The target is a YopX protein domain-containing protein from Listeria.

Target sequence: MKQDIKYRAWDNVAEKMYYCGEEDVICFEVESGRIKATEASEDNGYEELVHLKYMQYLGKDINENDLYDQDICEDERGNRFLVMWSEYFLAWSYVEYLGDLREYPLHDFKGTYRKVGNKFDNPELLEIEVAE

Starting minibinder sequence: MTRRERRRAILAKIERFRRLVAKLEEMVEELERELAEAEREGDEEEVEEVRRSLRTARRFITMLRAKIRELEEQL

The two are predicted to dock like this:
Amino acid sequence: MKQDIKYRAWDNVAEKMYYCGEEDVICFEVESGRIKATEASEDNGYEELVHLKYMQYLGKDINENDLYDQDICEDERGNRFLVMWSEYFLAWSYVEYLGDLREYPLHDFKGTYRKVGNKFDNPELLEIEVAE
Amino acid sequence: MTRRERRRAILAKIERFRRLVAKLEEMVEELERELAEAEREGDEEEVEEVRRSLRTARRFITMLRAKIRELEEQL
């Protein structure tokens, strides 16, 4: 089965996520094998956004929500993990922040999981809540 | 949101997109002149660079014109 190829990008200055195909004035494109984004501008016509962190689409969760690199998921027991591309495994992998902090291939995950946020919009989801 | 507030927001968006299109059309005209000059000089690198810029500018114009048409239908 062919996987869709699409991206989103985090703008750390505006603190905003942009999604490919969903923006009014931002276009994503591949040039010479690299993803880049351009923004239409009244001053300059358009300009390349050079400070973005790009995140690739990897599929869907149990509820059919789109999953991207750096998404935060929650399993059936409420355990949270971060999804990422692993250069070590050359595969989509996960890391349990309150566990051993090791990467494991996502295809080895036992059970189901759902998207609850992402590292940039929702960094608090990876933090330990202190009751006291 | 009231019907009047919604209509005003749509009109503001249309106006913004029209300004973007106008700026991009100016850019295309300049790029077309640059392309003709680079072709006359046989500067293959400059020709490819200008062609890429033209593709980007024209893509935005096409996209924004389509968005303007969609917004106009909502008025």

All structures and effects on binding described here are computed predictions, not laboratory measurements.

## Variant 1

The binder mutations Met27Lys in helix 1 and Arg52Tyr and Ser53Ile in helix 2 are predicted to weaken binding greatly. In the parent sequence, Met27 rests against target Tyr46, Ser53 hydrogen-bonds to it, and Arg52 forms a salt bridge with target Glu31. The variant has no reliable placement, so its contacts cannot explain the loss. The starting design remains the parent sequence.

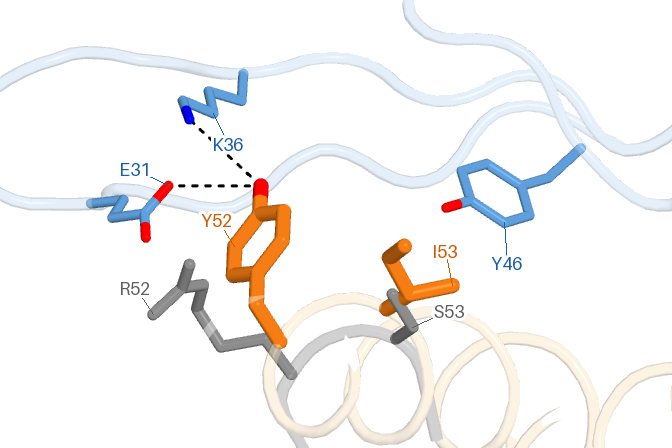
Arg52Tyr and Ser53Ile with target Glu31, Lys36 and Tyr46, showing old side chains in gray, new ones in orange and target residues in blue. The close-ups each come from a single predicted structure, whose polar contacts are dashed; the text counts only contacts that most of the models share.

## Variant 2

With Leu20Thr in helix 1, the binder is predicted to bind more weakly. Leu20 lies against target Ala40, Ser41 and Glu42. Threonine still touches the first two and hydrogen-bonds to the Glu42 backbone, which may not repay the lost hydrophobic surface in this background. The variant is set aside.

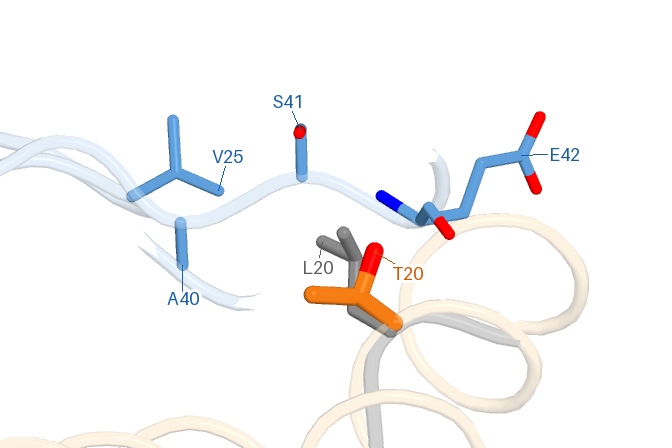
Leu20Thr with target Val25, Ala40, Ser41 and Glu42.

## Variant 3

Phe17Tyr and Leu24Arg in helix 1, with Thr56Val and Leu64His in helix 2, are predicted to weaken binding sharply. Binder Phe17, Leu24 and Thr56 originally meet target Asp24, Gly45 and Tyr46, respectively, while Leu64 grazes target Asp24 and Val25. No dependable complex emerges, and none of these mutations is kept.

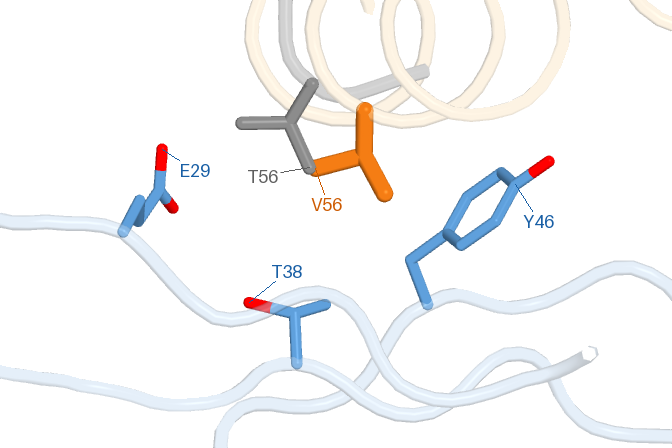
Thr56Val with target Glu29, Thr38 and Tyr46.

## Variant 4

A variant combining Leu20Thr and Lys23Arg in helix 1 with Ser53Lys and Arg59Asn in helix 2 is predicted to bind more tightly. Thr20 again hydrogen-bonds to the backbone of target Glu42. Arg23 loses the lysine's hydrogen bond to the target Asp43 backbone but lies along target Glu42, Asn44 and now Gly45. Lys53 gives up the hydrogen bond to target Tyr46, and Asn59 lets go of target Cys27 and Glu29.

Meanwhile, binder Leu24 and Ala57 gain contact with target Tyr46, and binder Met27 with target Gly45. This added packing may outweigh the lost polar contacts. Leu20Thr was unfavorable alone, so the gain appears to need at least one of its companions. This becomes the parent sequence.

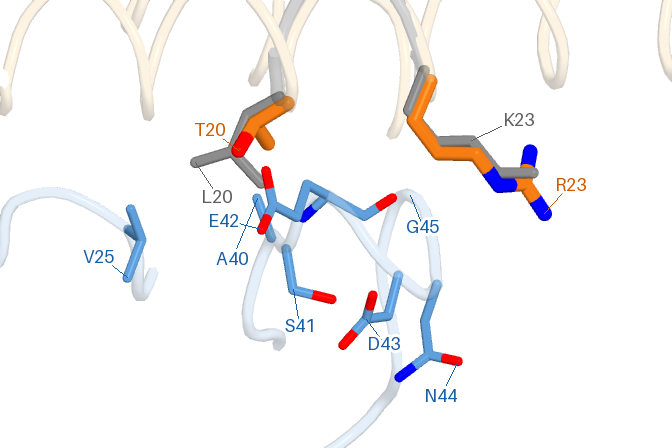
Lys23Arg and Leu20Thr with target Val25 and Ala40 through Gly45.

## Variant 5

Phe60His in helix 2 is predicted to weaken binding. Phe60 covers target Val25, Cys27, Thr38, Glu39, Ala40 and Tyr46. The smaller, polar histidine keeps Val25, Cys27 and Tyr46, and hydrogen-bonds to target Tyr46 and the Asp24 backbone.

The binder shifts: its Lys13 moves from target Asp24 to Glu22, its Arg16 pairs with target Asp24, and its Arg19 leaves target Glu42. In this background, the new bonds apparently do not cover the losses. The parent sequence stays as it is.

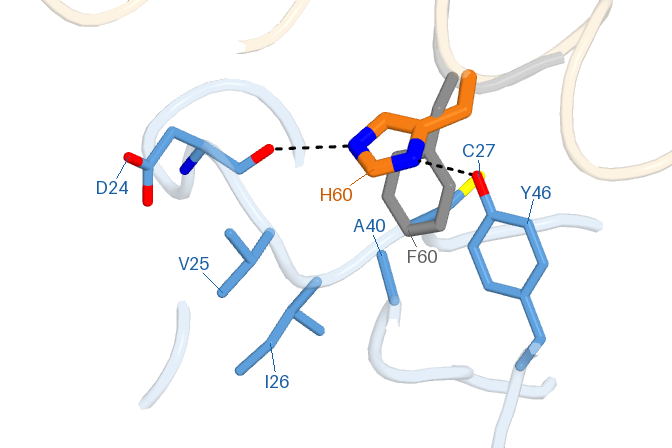
Phe60His with target Asp24, Val25, Cys27 and Tyr46, the old binder overlaid on the new pose.

## Variant 6

With Lys53Leu alone, the binder is predicted to bind much more weakly. Lys53 only brushes target Tyr46, yet the variant cannot be placed reliably, so direct contacts do not explain the result. Losing a positive charge near this acidic target may contribute. Lys53 stays.

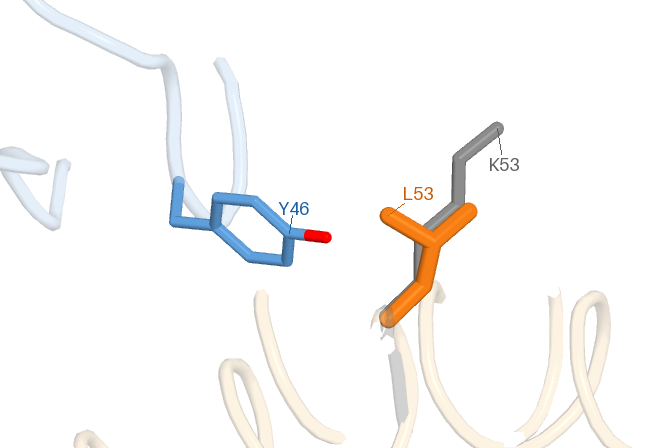
Lys53Leu with target Tyr46, the variant overlaid on the earlier pose.

## Variant 7

Thr20Tyr in helix 1, with Arg55Asn, Thr56Arg and Lys67His in helix 2, is predicted to weaken binding greatly. Tyr20 trades the hydrogen bond to the target Glu42 backbone for broader packing that reaches target Val25. Arg56 keeps target Tyr46 and adds salt bridges to target Glu29 and Glu31, while binder position 55 has no stable contact before or after.

However, His67 loses the lysine's salt bridge to target Asp24, and binder Arg19, Arg23 and Leu24 lose packing against target Glu42, Gly45 and Tyr46. The bulkier side chains may unseat helix 1. The variant is dropped.

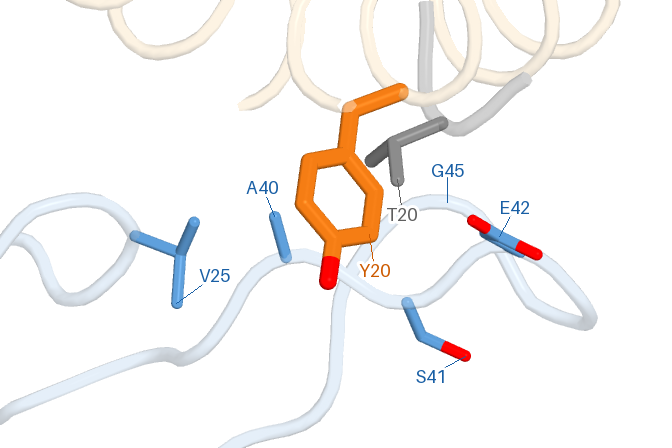
Thr20Tyr with target Val25, Ala40, Ser41, Glu42 and Gly45.

## Variant 8

Glu32Gln in helix 1 leaves predicted binding essentially unchanged. Neither side chain holds a contact with the target, which probably explains why removing the charge matters little. The parent sequence keeps Glu32.

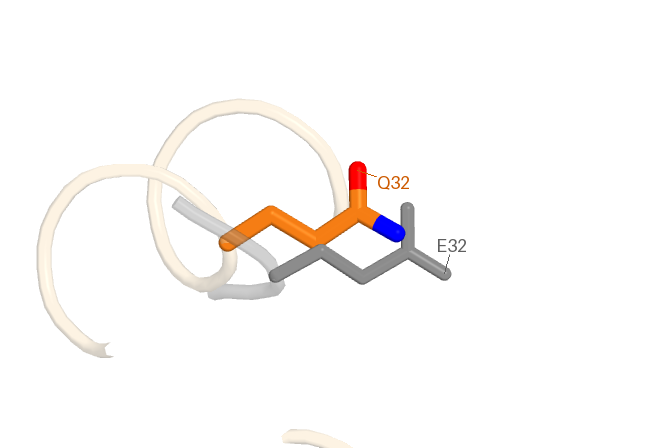
Glu32Gln, with no target residue near enough to draw.

## Variant 9

Together, Ala9Glu in helix 1 and Arg52Asp and Phe60His in helix 2 are predicted to strengthen binding. His60 again exchanges some packing for hydrogen bonds to target Tyr46 and the Asp24 backbone. The binder shifts much as in variant 5, pairing its Lys13 with target Glu22 and its Arg16 with target Asp24, and its Thr20 now also hydrogen-bonds to that aspartate.

Neither Glu9 nor Asp52 makes a lasting contact, yet one or both must matter, since Phe60His alone was unfavorable. Arg52 paired with target Glu31 but also sat near target Lys36, so removing that repulsion may suit the shifted pose. This becomes the parent sequence.

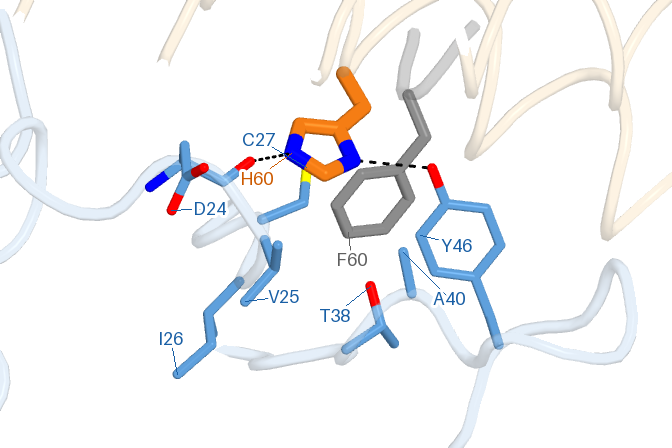
Phe60His with target Asp24 through Cys27, Thr38, Ala40 and Tyr46.

## Variant 10

The helix 2 mutations Lys53Thr, Asn59Glu and Met63Leu are predicted to weaken binding severely. In the parent sequence, Asn59 now hydrogen-bonds to target Glu29, while Lys53 and Met63 touch the target only lightly. The variant docks differently, with Thr53 on target Leu101 and Leu63 on target Lys119 and Phe120. Added negative charge may disfavor the original acidic site. None of the mutations is kept.

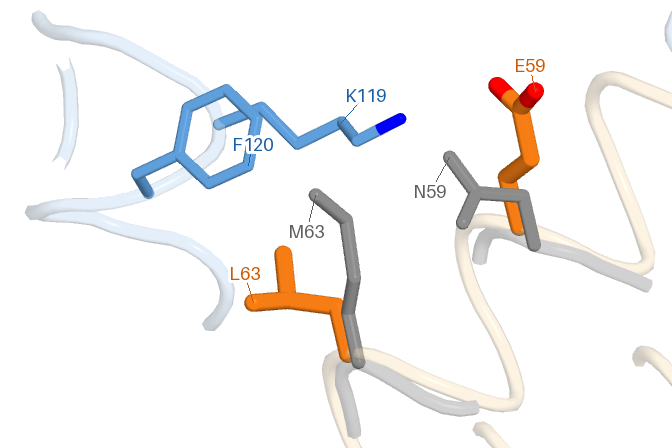
Met63Leu and Asn59Glu with target Lys119 and Phe120, the old binder overlaid on the new pose.

## Variant 11

With Arg23Ala, Ala57Lys and His60Tyr, the binder is predicted to bind far more weakly. Alanine cannot reproduce the hydrogen bond from Arg23 to the target Ser41 backbone. Ala57 and His60 both sit against target Tyr46, where larger side chains may crowd, though the variant's placement is too uncertain to confirm this. The parent sequence is retained.

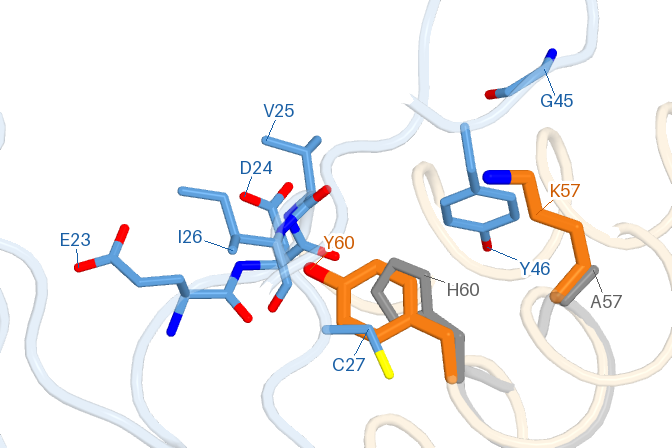
His60Tyr and Ala57Lys with target Glu23 through Cys27, Gly45 and Tyr46, overlaid on the earlier pose.

## Variant 12

Lys53Tyr, Arg55Tyr, His60Phe and Met63Val, all in helix 2, are predicted to weaken binding greatly. Lys53 and Met63 make only glancing contacts, but Arg55 in the parent sequence forms salt bridges with target Glu29 and Glu31. Tyrosine lacks that charge, and phenylalanine cannot make the His60 hydrogen bonds. Either loss could contribute, but there is no trustworthy pose to inspect. The variant is discarded.

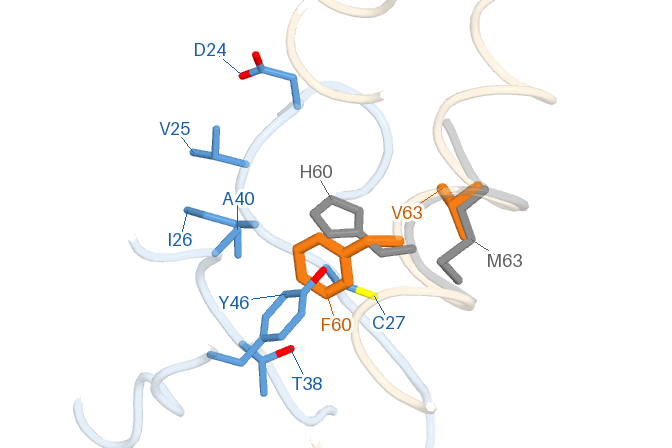
His60Phe and Met63Val with target Asp24 through Cys27 and Tyr46, overlaid on the earlier pose.

## Variant 13

Combining Arg23Gln, Leu24Tyr and Arg55Gln gives a binder that is predicted to bind much more weakly. The lost arginines engage the target's Ser41 backbone, Glu29 and Glu31, while Leu24 skims target Ala40 and Tyr46. Reduced positive charge is a plausible cause, although the new contacts cannot be assigned. The parent sequence stands.

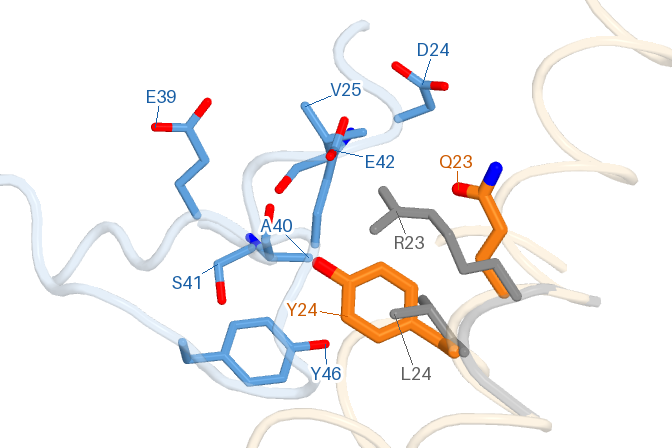
Arg23Gln and Leu24Tyr with target Asp24, Val25, Glu39 through Glu42 and Tyr46, overlaid on the earlier pose.

## Variant 14

Leu24Ala, Ala57Gln and Leu64Tyr are predicted to weaken binding sharply. Binder Leu24 and Ala57 lie by target Tyr46, and binder Leu64 rests on target Asp24. Resizing these nonpolar side chains may spoil the fit, but the model finds no convincing arrangement to show how. Nothing is carried forward.

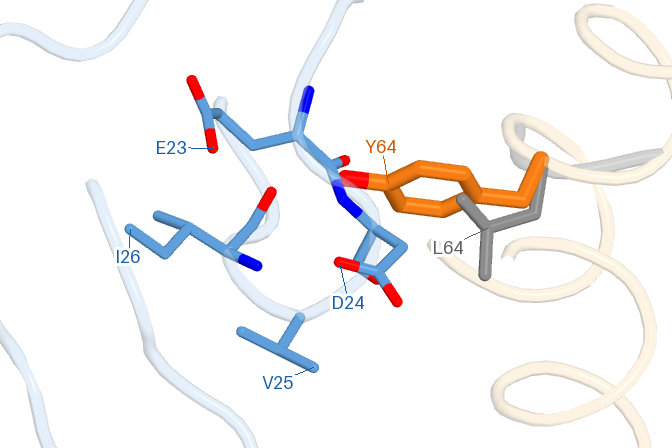
Leu64Tyr with target Glu23 through Ile26, overlaid on the earlier pose.

## Variant 15

The variant with Phe17Asn, His60Val and Met63Val is predicted to bind far more weakly. Asn17 only grazes target Asp24, which Phe17 leans on. Val60 touches target Thr38 in place of the histidine's whole network, and Val63 settles against target Cys27. The binder shifts, its Lys13 returning to target Asp24 and its Thr20 leaving that residue. This fits an anchoring role for His60 without isolating it. The variant is dropped.

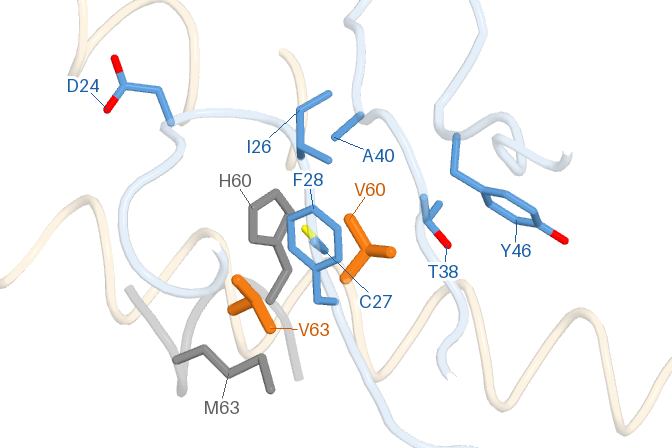
His60Val and Met63Val with target Asp24, Cys27, Thr38 and Tyr46.

## Variant 16

Arg16Gly, Lys53Asp, Ala57Ser and Leu64Gly are predicted to weaken binding greatly. The glycines remove a salt bridge and packing at target Asp24, and may also destabilize both helices. Asp53 reverses a charge, and Ser57 adds polarity where alanine meets target Tyr46. No reliable complex is available to distinguish these effects, and the parent sequence is unchanged.

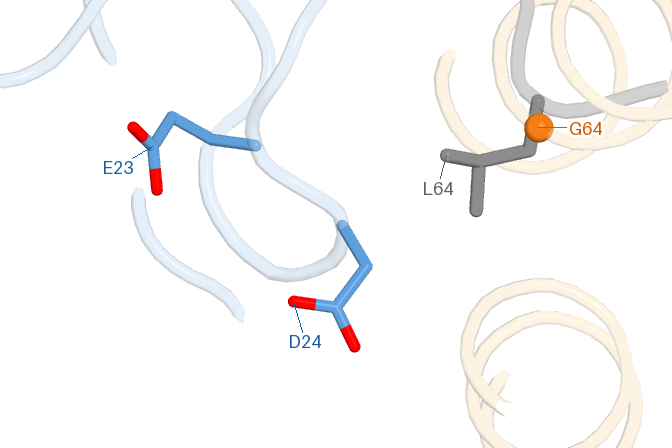
Leu64Gly with target Glu23 and Asp24, overlaid on the earlier pose.

## Variant 17

With Met27Leu in helix 1, the binder is predicted to bind more tightly. Met27 touches target Asn44 and Tyr46, whereas leucine keeps only Tyr46. Nearby, binder Leu24 closes onto target Tyr46, binder Thr20 reaches target Val25, and binder Arg23 gains a hydrogen bond to the target Ala40 backbone. The shorter, branched side chain may let helix 1 seat more closely. The mutation is kept.

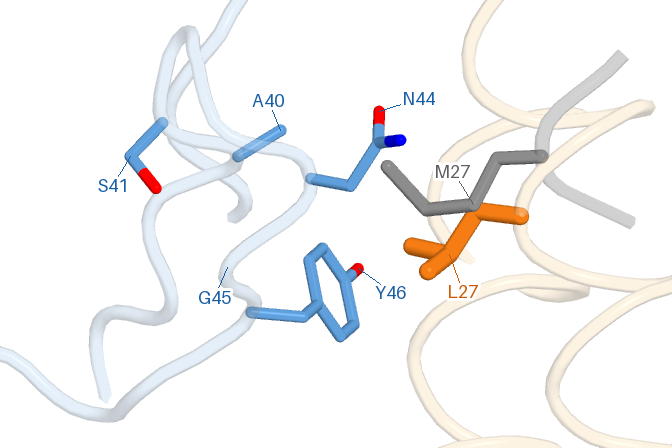
Met27Leu with target Ala40, Ser41, Asn44, Gly45 and Tyr46.

## The resulting design

Variant 17 is the best overall and is predicted to bind far more tightly than the starting design, with a confidently modelled interface. It carries Ala9Glu, Leu20Thr, Lys23Arg, Met27Leu, Arg52Asp, Ser53Lys, Arg59Asn and Phe60His.

Final sequence: MTRRERRREILAKIERFRRTVARLEELVEELERELAEAEREGDEEEVEEVRDKLRTARNHITMLRAKIRELEEQL

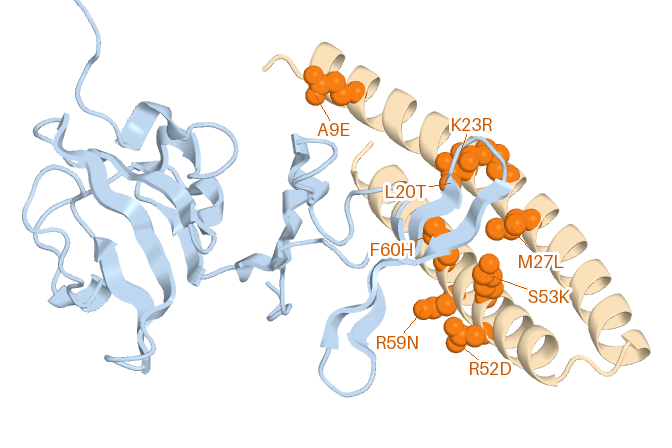
The whole final complex, with the target in pale blue, the binder in pale orange and side chains that differ from the start as orange spheres.

## What this target wants

The predictions favor close packing around target Tyr46, supplied by binder Leu24, Leu27, Thr56 and the small Ala57. Binder His60 lies on target Val25 through Cys27 and hydrogen-bonds to target Tyr46 and the Asp24 backbone, while the small, polar Thr20 also bonds to target Asp24. Both His60 and Thr20 depend on context, as each was unfavorable when introduced alone.

Around this center, the predictions favor basic and polar side chains. Binder Lys13 and Lys67 pair with target Glu22, Arg16 with target Asp24, Lys53 with target Glu47, and Arg55 with target Glu29 and Glu31. Binder Arg23 hydrogen-bonds to the target backbone at Ala40 and Ser41, and Asn59 to target Glu29. The acidic exception is binder Asp52, which pairs with target Lys36 despite lying near target Glu31.

The clearest thing to avoid is leucine in place of binder Lys53. The predictions also disfavor variants that remove interface arginines, enlarge Ala57, replace Leu64 or exchange His60 once its network is established, although these warnings come only from combined mutations.